How does a small protein take hold of a surface where greasy side chains lie right beside positive charges? That was the problem posed by this site on nicotinic acid mononucleotide adenyltransferase from Allomuricauda eckloniae, where valines, a tyrosine and a phenylalanine sat among lysines. Every structure and effect I describe was computed, by predicting the complex and assessing its interface, and none was measured.

Here is the target: MQLEMKRSLLIISLSLISFTTKAQDSNTYIQNDAAMFSNRYIFNSDGTFKHFFITDDGQVWYGRGNYFNKGKYRTLYFKDADTTMNEYNGWRIHYETNFQRVLVKKGYGFKSFEKNSNTGKPGVRLKKTAPN

And here is the starting minibinder, 94 residues long: MLELTDELRAEIAEHVASNRASVLADEASEADEREFPLVFAMELDDKDIFVEGTASVGKDGTEVEGEVVVDDDDDELRFRVEMTDDDIEITRLN

Computed backbone of the complex, before any changes:
Amino acid sequence: MQLEMKRSLLIISLSLISFTTKAQDSNTYIQNDAAMFSNRYIFNSDGTFKHFFITDDGQVWYGRGNYFNKGKYRTLYFKDADTTMNEYNGWRIHYETNFQRVLVKKGYGFKSFEKNSNTGKPGVRLKKTAPN
Amino acid sequence: MLELTDELRAEIAEHVASNRASVLADEASEADEREFPLVFAMELDDKDIFVEGTASVGKDGTEVEGEVVVDDDDDELRFRVEMTDDDIEITRLN
């Protein structure tokens, strides 16, 4: 009967929506052309983020804060230093604090105008990593 | 060529005014002059543009020097903002 088909379609649609909204607690994006360094953004579902720029010689730039989406743009507000960051003890940490950065959604990733350490020019492409 | 259109001027002015208001509301700083980044992106004519600058907020007014960069293009627009309580002036530098 048509009513049973409509109920089945609604159930399937609701299930897909629920599954999609619960699929990810955090999303990690990395610069895919990085050499001799790593550039990594971790975005949490609670609206917080962390950023790590780590060179092969052990220099660490670390930032954290809140992010907001507006259309295809994601604005990051880098806040105070996070002194709970003990996992990098023994390495010099350069805290990234009190500034903003904007990312633009591009396909399944982002682009920013931050300086690309590979090319020396603005423009970094960030690709989503597979879940851990 | 990237131009300092009325739409771009309005967006820069809005962001500068918001940053200035936020800085002036912060009573924790006693410096004569405080610096804030000005960073945002927007779409103009189906292109993403990025705006970045450094704002200097003092008792005599707010000055910004910044640039506008177009995604996947070598064009740049450098600009200066001079803002007081009563007026704003935005000037192209290049």

The binder's first strand made backbone hydrogen bonds to target Tyr73, its second laid Phe50 against target Val104 and Phe113, and its acidic residues paired with target Lys72, Lys106 and Lys111.

We begin with E52K, a charge reversal in the second strand, where the glutamate had rested against target Phe113. Introduced into the starting design, it produced a predicted gain in binding and became the current lead. The lysine found no steady partner, but the binder shifted, and its Asp72 gained a backbone hydrogen bond to target Pro122. Binder Phe50, Asp71 and Asp72 let go of target Val104, Lys106 and Lys111, respectively. The benefit may have come from this repositioning.

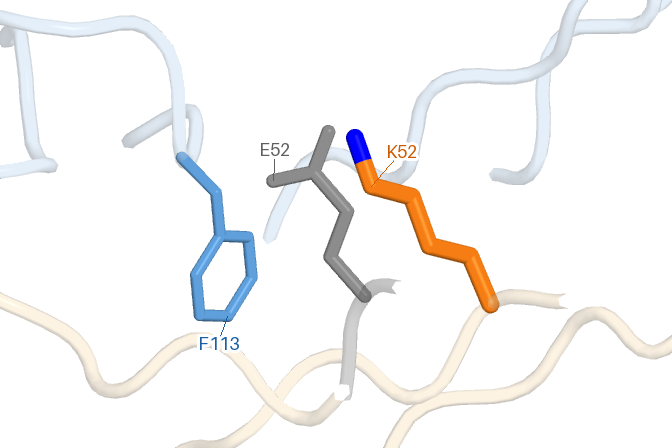
E52K is shown with the old side chain in gray, the new one in orange and target Phe113 in blue. Throughout, dashed lines are the polar contacts of just the one model drawn; some don't hold up in repeat predictions, and the text doesn't count them.

On the same strand, I49M replaced an isoleucine that only grazed target Phe113. With it, the modelled binder appeared to bind far less tightly. The complex could not be placed reliably. Isoleucine favors strands, so its role may have been to support the binder's own structure.

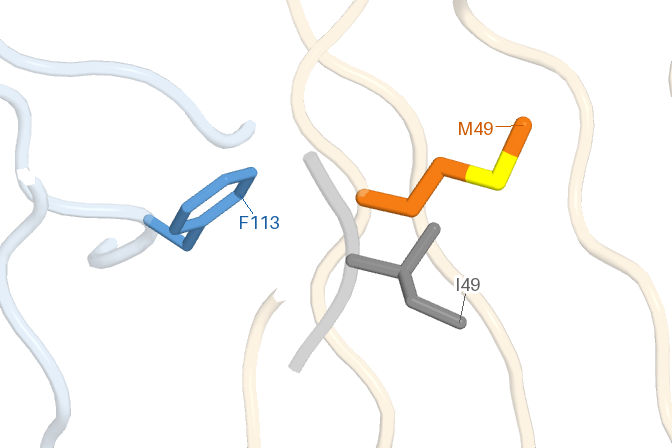
I49M is shown beside target Phe113.

V39S put a small polar residue in the first strand, where valine had leaned on target Gln100. Taken alone, this variant was predicted to bind less tightly than the current lead. Serine kept the contact and added a hydrogen bond to Gln100, which probably did not repay the loss of valine's nonpolar bulk and strand preference.

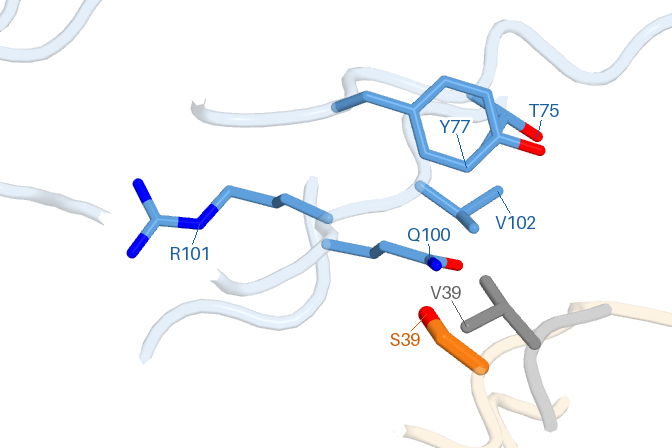
V39S is shown with target Thr75, Tyr77, Gln100, Arg101 and Val102.

Farther along that strand, E43A trimmed a glutamate that had made a salt bridge with target Lys72 and a backbone hydrogen bond to target Tyr73. In the current lead, it produced a large loss in computed binding. No dependable arrangement emerged, plausibly because alanine offered the lysine no charge.

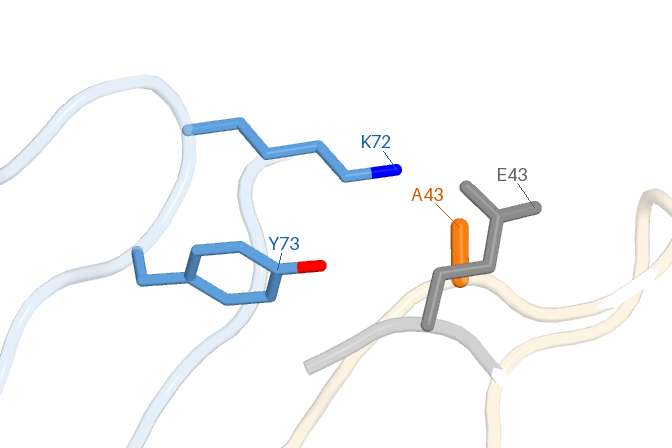
E43A is shown with target Lys72 and Tyr73.

E43W exchanged that same partner of target Lys72 for a large aromatic residue. With it, the binder appeared in prediction to bind far less tightly, again without a trustworthy placement. Since small and large replacements both suffered, the missing carboxylate seemed the likeliest cause.

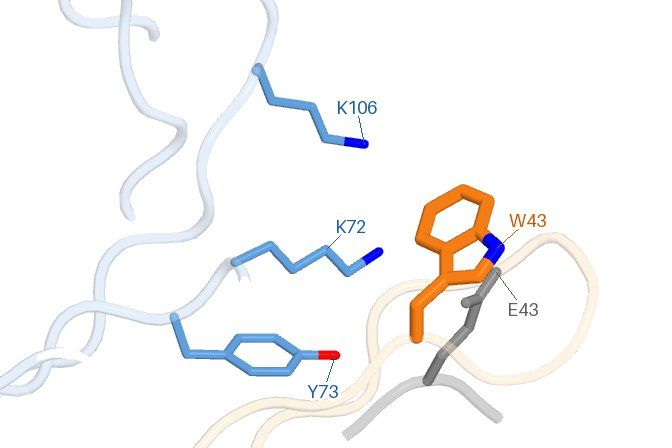
E43W is shown with target Lys72, Tyr73 and Lys106.

Now to the binder's acidic loop, where D73L replaced an aspartate that brushed target Lys121 and Pro122. On its own, this variant was expected to bind less tightly than the current lead. Its position on the target was uncertain, though a greasy residue may have suited this polar loop poorly.

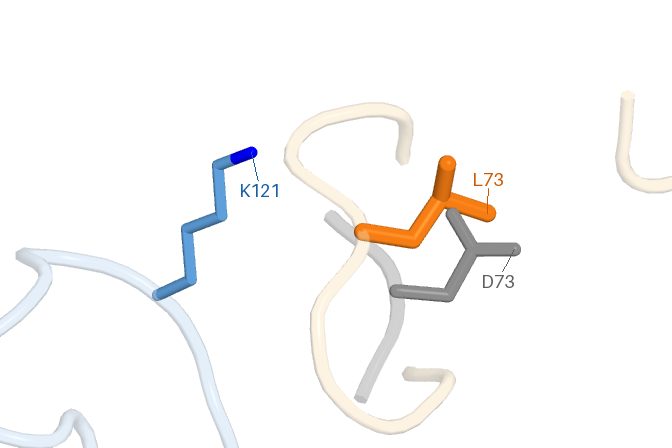
D73L is shown beside target Lys121.

I49L swapped the second-strand isoleucine at the edge of target Phe113 for its isomer. Introduced into the current lead, it produced a large predicted loss in binding and left the complex unresolved. Leucine, like methionine, lacks a branch at the beta carbon, which suggested that shape mattered here beyond simple greasiness.

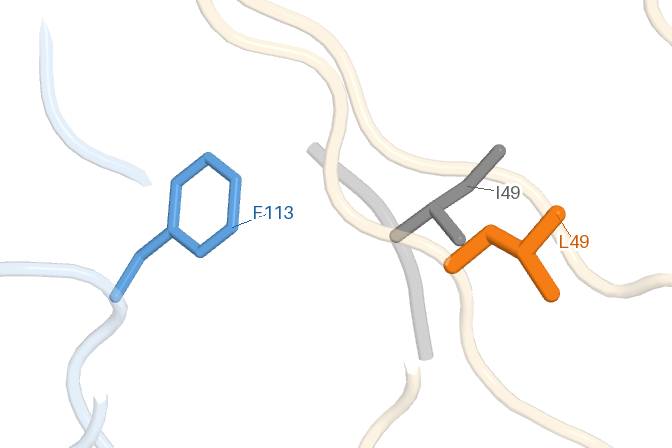
I49L is shown beside target Phe113.

D71A removed a loop aspartate that had lain against target Lys111 and formed a salt bridge with it. With alanine there, the modelled binder appeared to bind much less tightly. It had no reliable placement, perhaps because the loop needed a polar side chain at this spot.

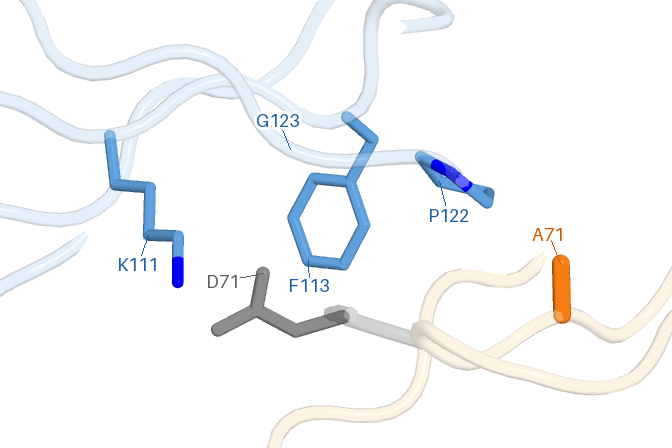
D71A is overlaid on the earlier design's pose, with target Lys111, Phe113, Pro122 and Gly123.

D74W put tryptophan in the same loop, where aspartate had made only glancing contact with target Lys121 and Pro122. Taken alone, the variant was predicted to bind far less tightly than the current lead. No convincing complex formed. So faint a contact did not explain the loss, although added bulk or lost charge might have.

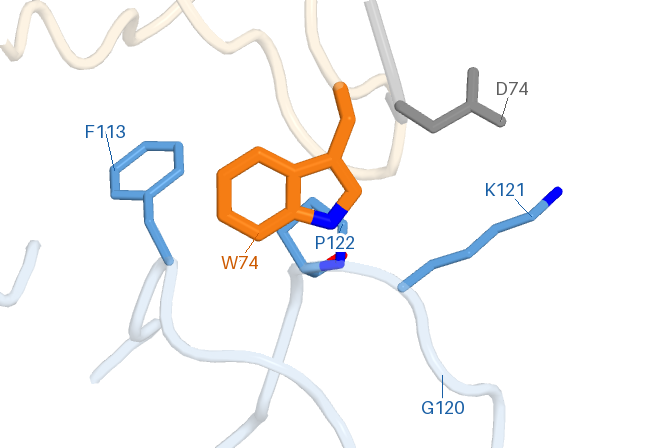
D74W is shown with target Phe113, Gly120, Lys121 and Pro122.

Back in the second strand, F50L replaced a ring that by then lay against target Arg101, Val102 and Phe113. In the current lead, it produced a large gain in predicted binding, and it was carried forward. Leucine kept Val102 and Phe113 and gave up Arg101. A smaller, aliphatic side chain probably fitted this hydrophobic patch more comfortably.

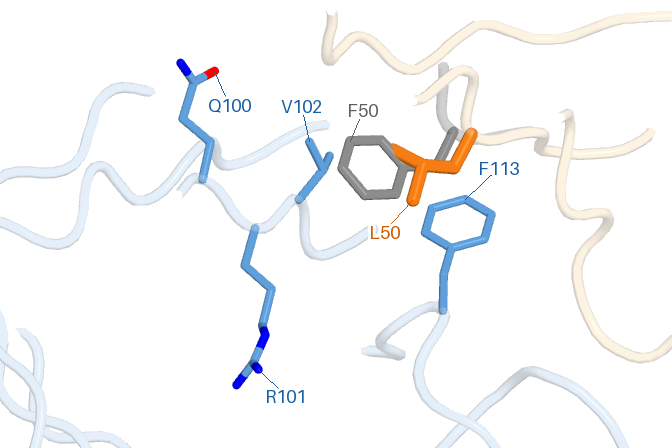
F50L is shown with target Gln100, Arg101, Val102 and Phe113.

L50H then set a polar ring where that leucine met target Val102 and Phe113. With it, the computed binder appeared to bind far less tightly. Histidine touched the same residues and binder Ala41 reached target Phe113, while binder Asp48 lost its packing against target Tyr73. Burying polar nitrogens against nonpolar groups was the likely cost.

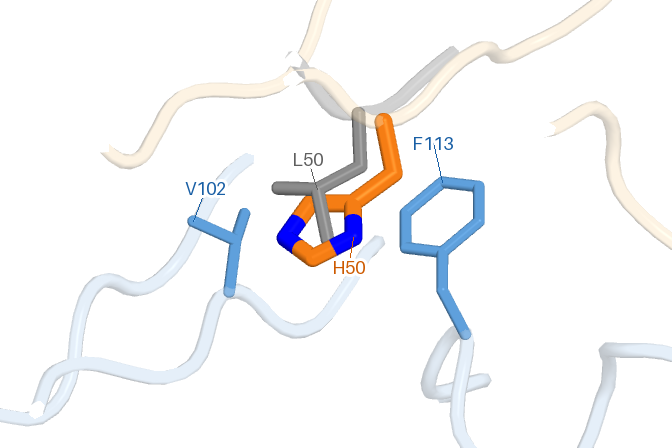
L50H is shown with target Val102 and Phe113.

D72E lengthened a loop residue whose backbone was hydrogen-bonded to that of target Pro122. By itself, this variant was expected to bind about as tightly as the current lead, and it was not kept. Glutamate preserved that bond and added a salt bridge to target Lys111, but binder Asp71 stopped resting on that lysine. The changes may have cancelled.

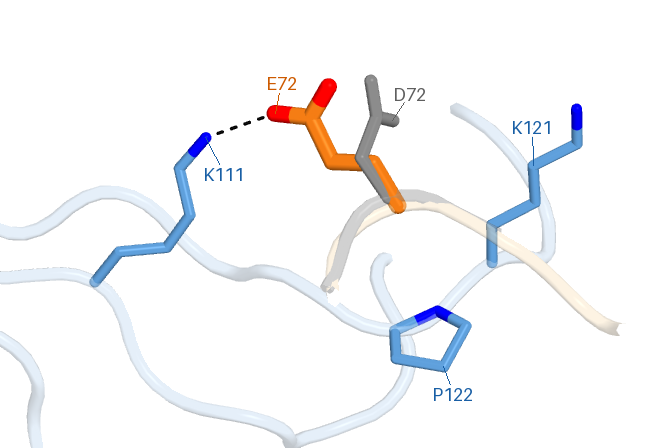
D72E is shown with target Lys111, Lys121 and Pro122.

D48I replaced a second-strand aspartate that had paired with target Lys72 and Lys106, hydrogen-bonded to target Tyr73, and nestled against that tyrosine and target Val104 and Phe113. Introduced into the current lead, it produced a large loss in computed binding. The binder could not be placed with confidence, presumably because isoleucine could supply none of those polar interactions.

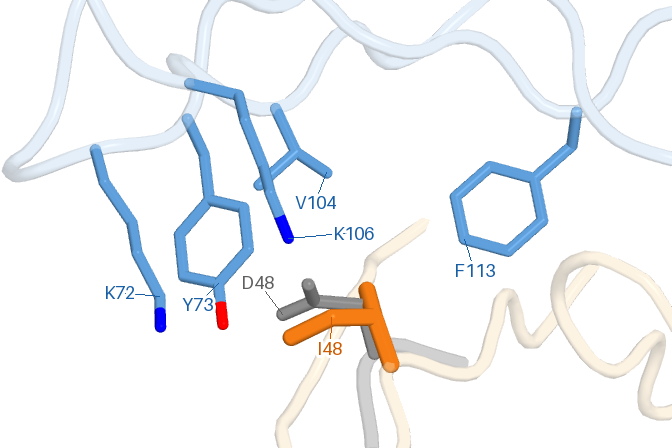
D48I is shown with target Lys72, Tyr73, Val104, Lys106 and Phe113.

D71S revisited the loop aspartate, which in this lead formed salt bridges with target Lys106 and Lys111. With serine, the modelled binder appeared to bind about as tightly, and the lead stayed unchanged. Serine made no lasting contact, and the binder moved. Its Asp73 paired with target Lys111, its Lys52 hydrogen-bonded to the backbone of target Gln100, its Ala41 traded target Val102 for Phe113, and its Val69 left target Phe113 and Pro122. Neighbors apparently compensated. Serine's polarity may explain why it fared better than alanine, though they were tested in different leads.

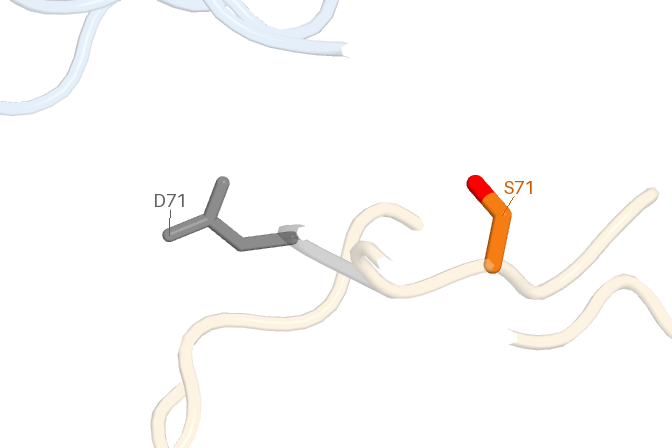
D71S is shown with the old binder overlaid on the new pose and no target residue near enough to draw.

L50W placed the largest side chain where leucine contacted target Val102 and Phe113. Taken alone, it was predicted to bind far less tightly than the current lead. Tryptophan retained only Phe113, and target Tyr73 lost both its backbone hydrogen bond with binder Met42 and its packing with binder Asp48. The bulk probably pried the binder's strands away from the target.

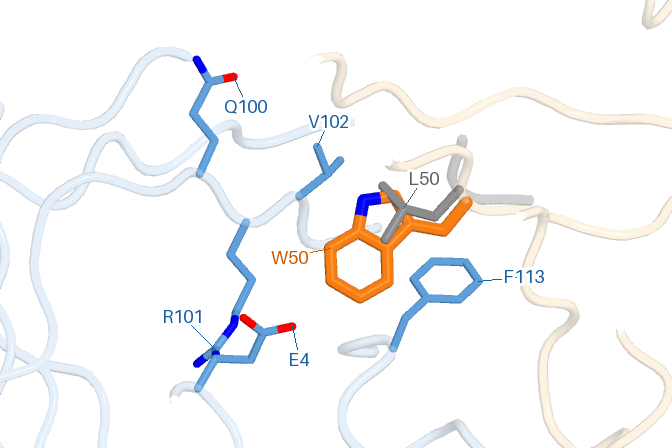
L50W is shown with target Glu4, Gln100, Arg101, Val102 and Phe113.

P37K+V70L changed a first-strand proline that skimmed target Gln100 and a third-strand valine that skimmed target Pro122. Together, the mutations produced a predicted gain in binding, and this variant became the current lead. Lys37 had no steady target contact, and Leu70 lightly touched target Phe113 and Pro122. Binder Ala41 and Asp71 settled against target Phe113, while binder Val69 left Phe113 and Pro122. Asp71 also exchanged its salt bridge to target Lys111 for a backbone hydrogen bond. Repacking may have helped, but neither mutation could be credited alone.

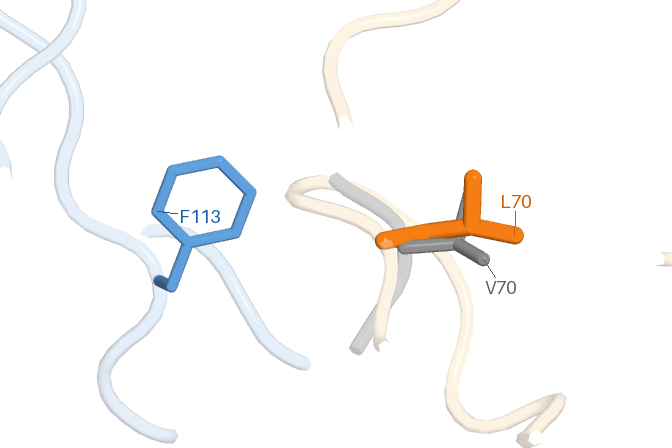
V70L is shown beside target Phe113.

D73W replaced a loop aspartate that just reached target Pro122. With it, the modelled binder appeared to bind less tightly. Tryptophan likewise only grazed that proline. Binder Val69 returned to target Phe113 and Pro122, and binder Ala41 left Phe113. Binder Asp71 regained its salt bridge to target Lys111 but lost the backbone bond there and its pairing with target Lys106. As with leucine, a hydrophobic residue seemed to unsettle the loop.

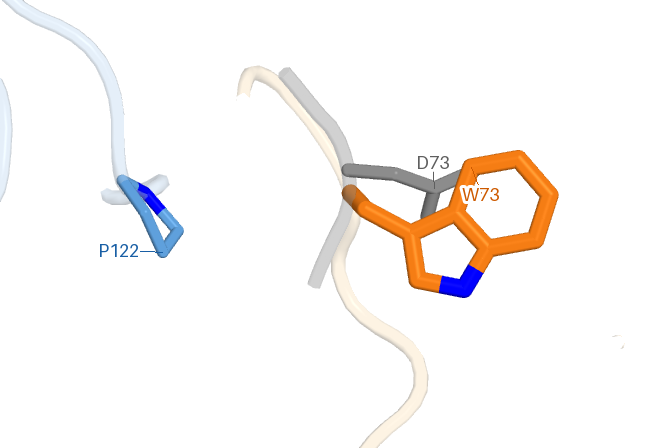
D73W is shown beside target Pro122.

The best design overall therefore carried P37K+F50L+E52K+V70L. It was predicted to bind far better than the starting design, and its interface was modelled with confidence.

Here is its sequence: MLELTDELRAEIAEHVASNRASVLADEASEADEREFKLVFAMELDDKDILVKGTASVGKDGTEVEGEVVLDDDDDELRFRVEMTDDDIEITRLN

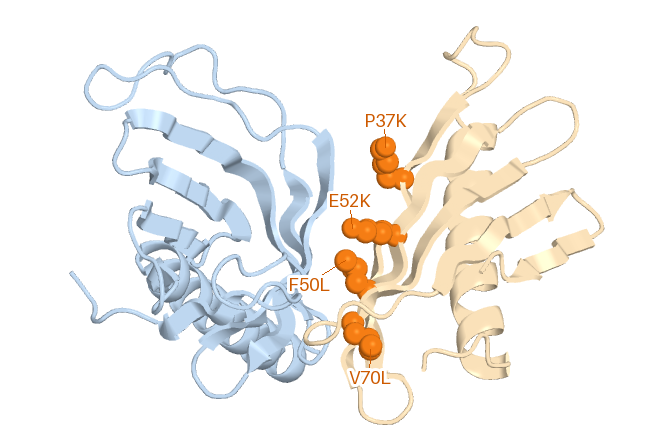
The whole final complex is shown with the target in pale blue, the binder in pale orange and the side chains changed from the start as orange spheres.

So what did this target want? The predictions favored a first strand with Met42 and Glu43 making backbone hydrogen bonds to target Tyr73, and with nonpolar Val39 and Ala41 packed alongside. They favored carboxylates at binder positions 43 and 48, facing target Lys72 and, for Asp48, Lys106. Against target Val102 and Phe113, they preferred a medium aliphatic residue at position 50, with leucine ahead of every ring tried.

Around that core, they favored isoleucine at binder position 49, lysine over glutamate at 52, and Lys37 with Leu70 as a pair. Position 71 accepted aspartate or serine, and 72 either acid. What they advised against was alanine at 71, hydrophobic residues at 73 or 74, a polar or oversized side chain at 50, and any loss of the acids at 43 and 48.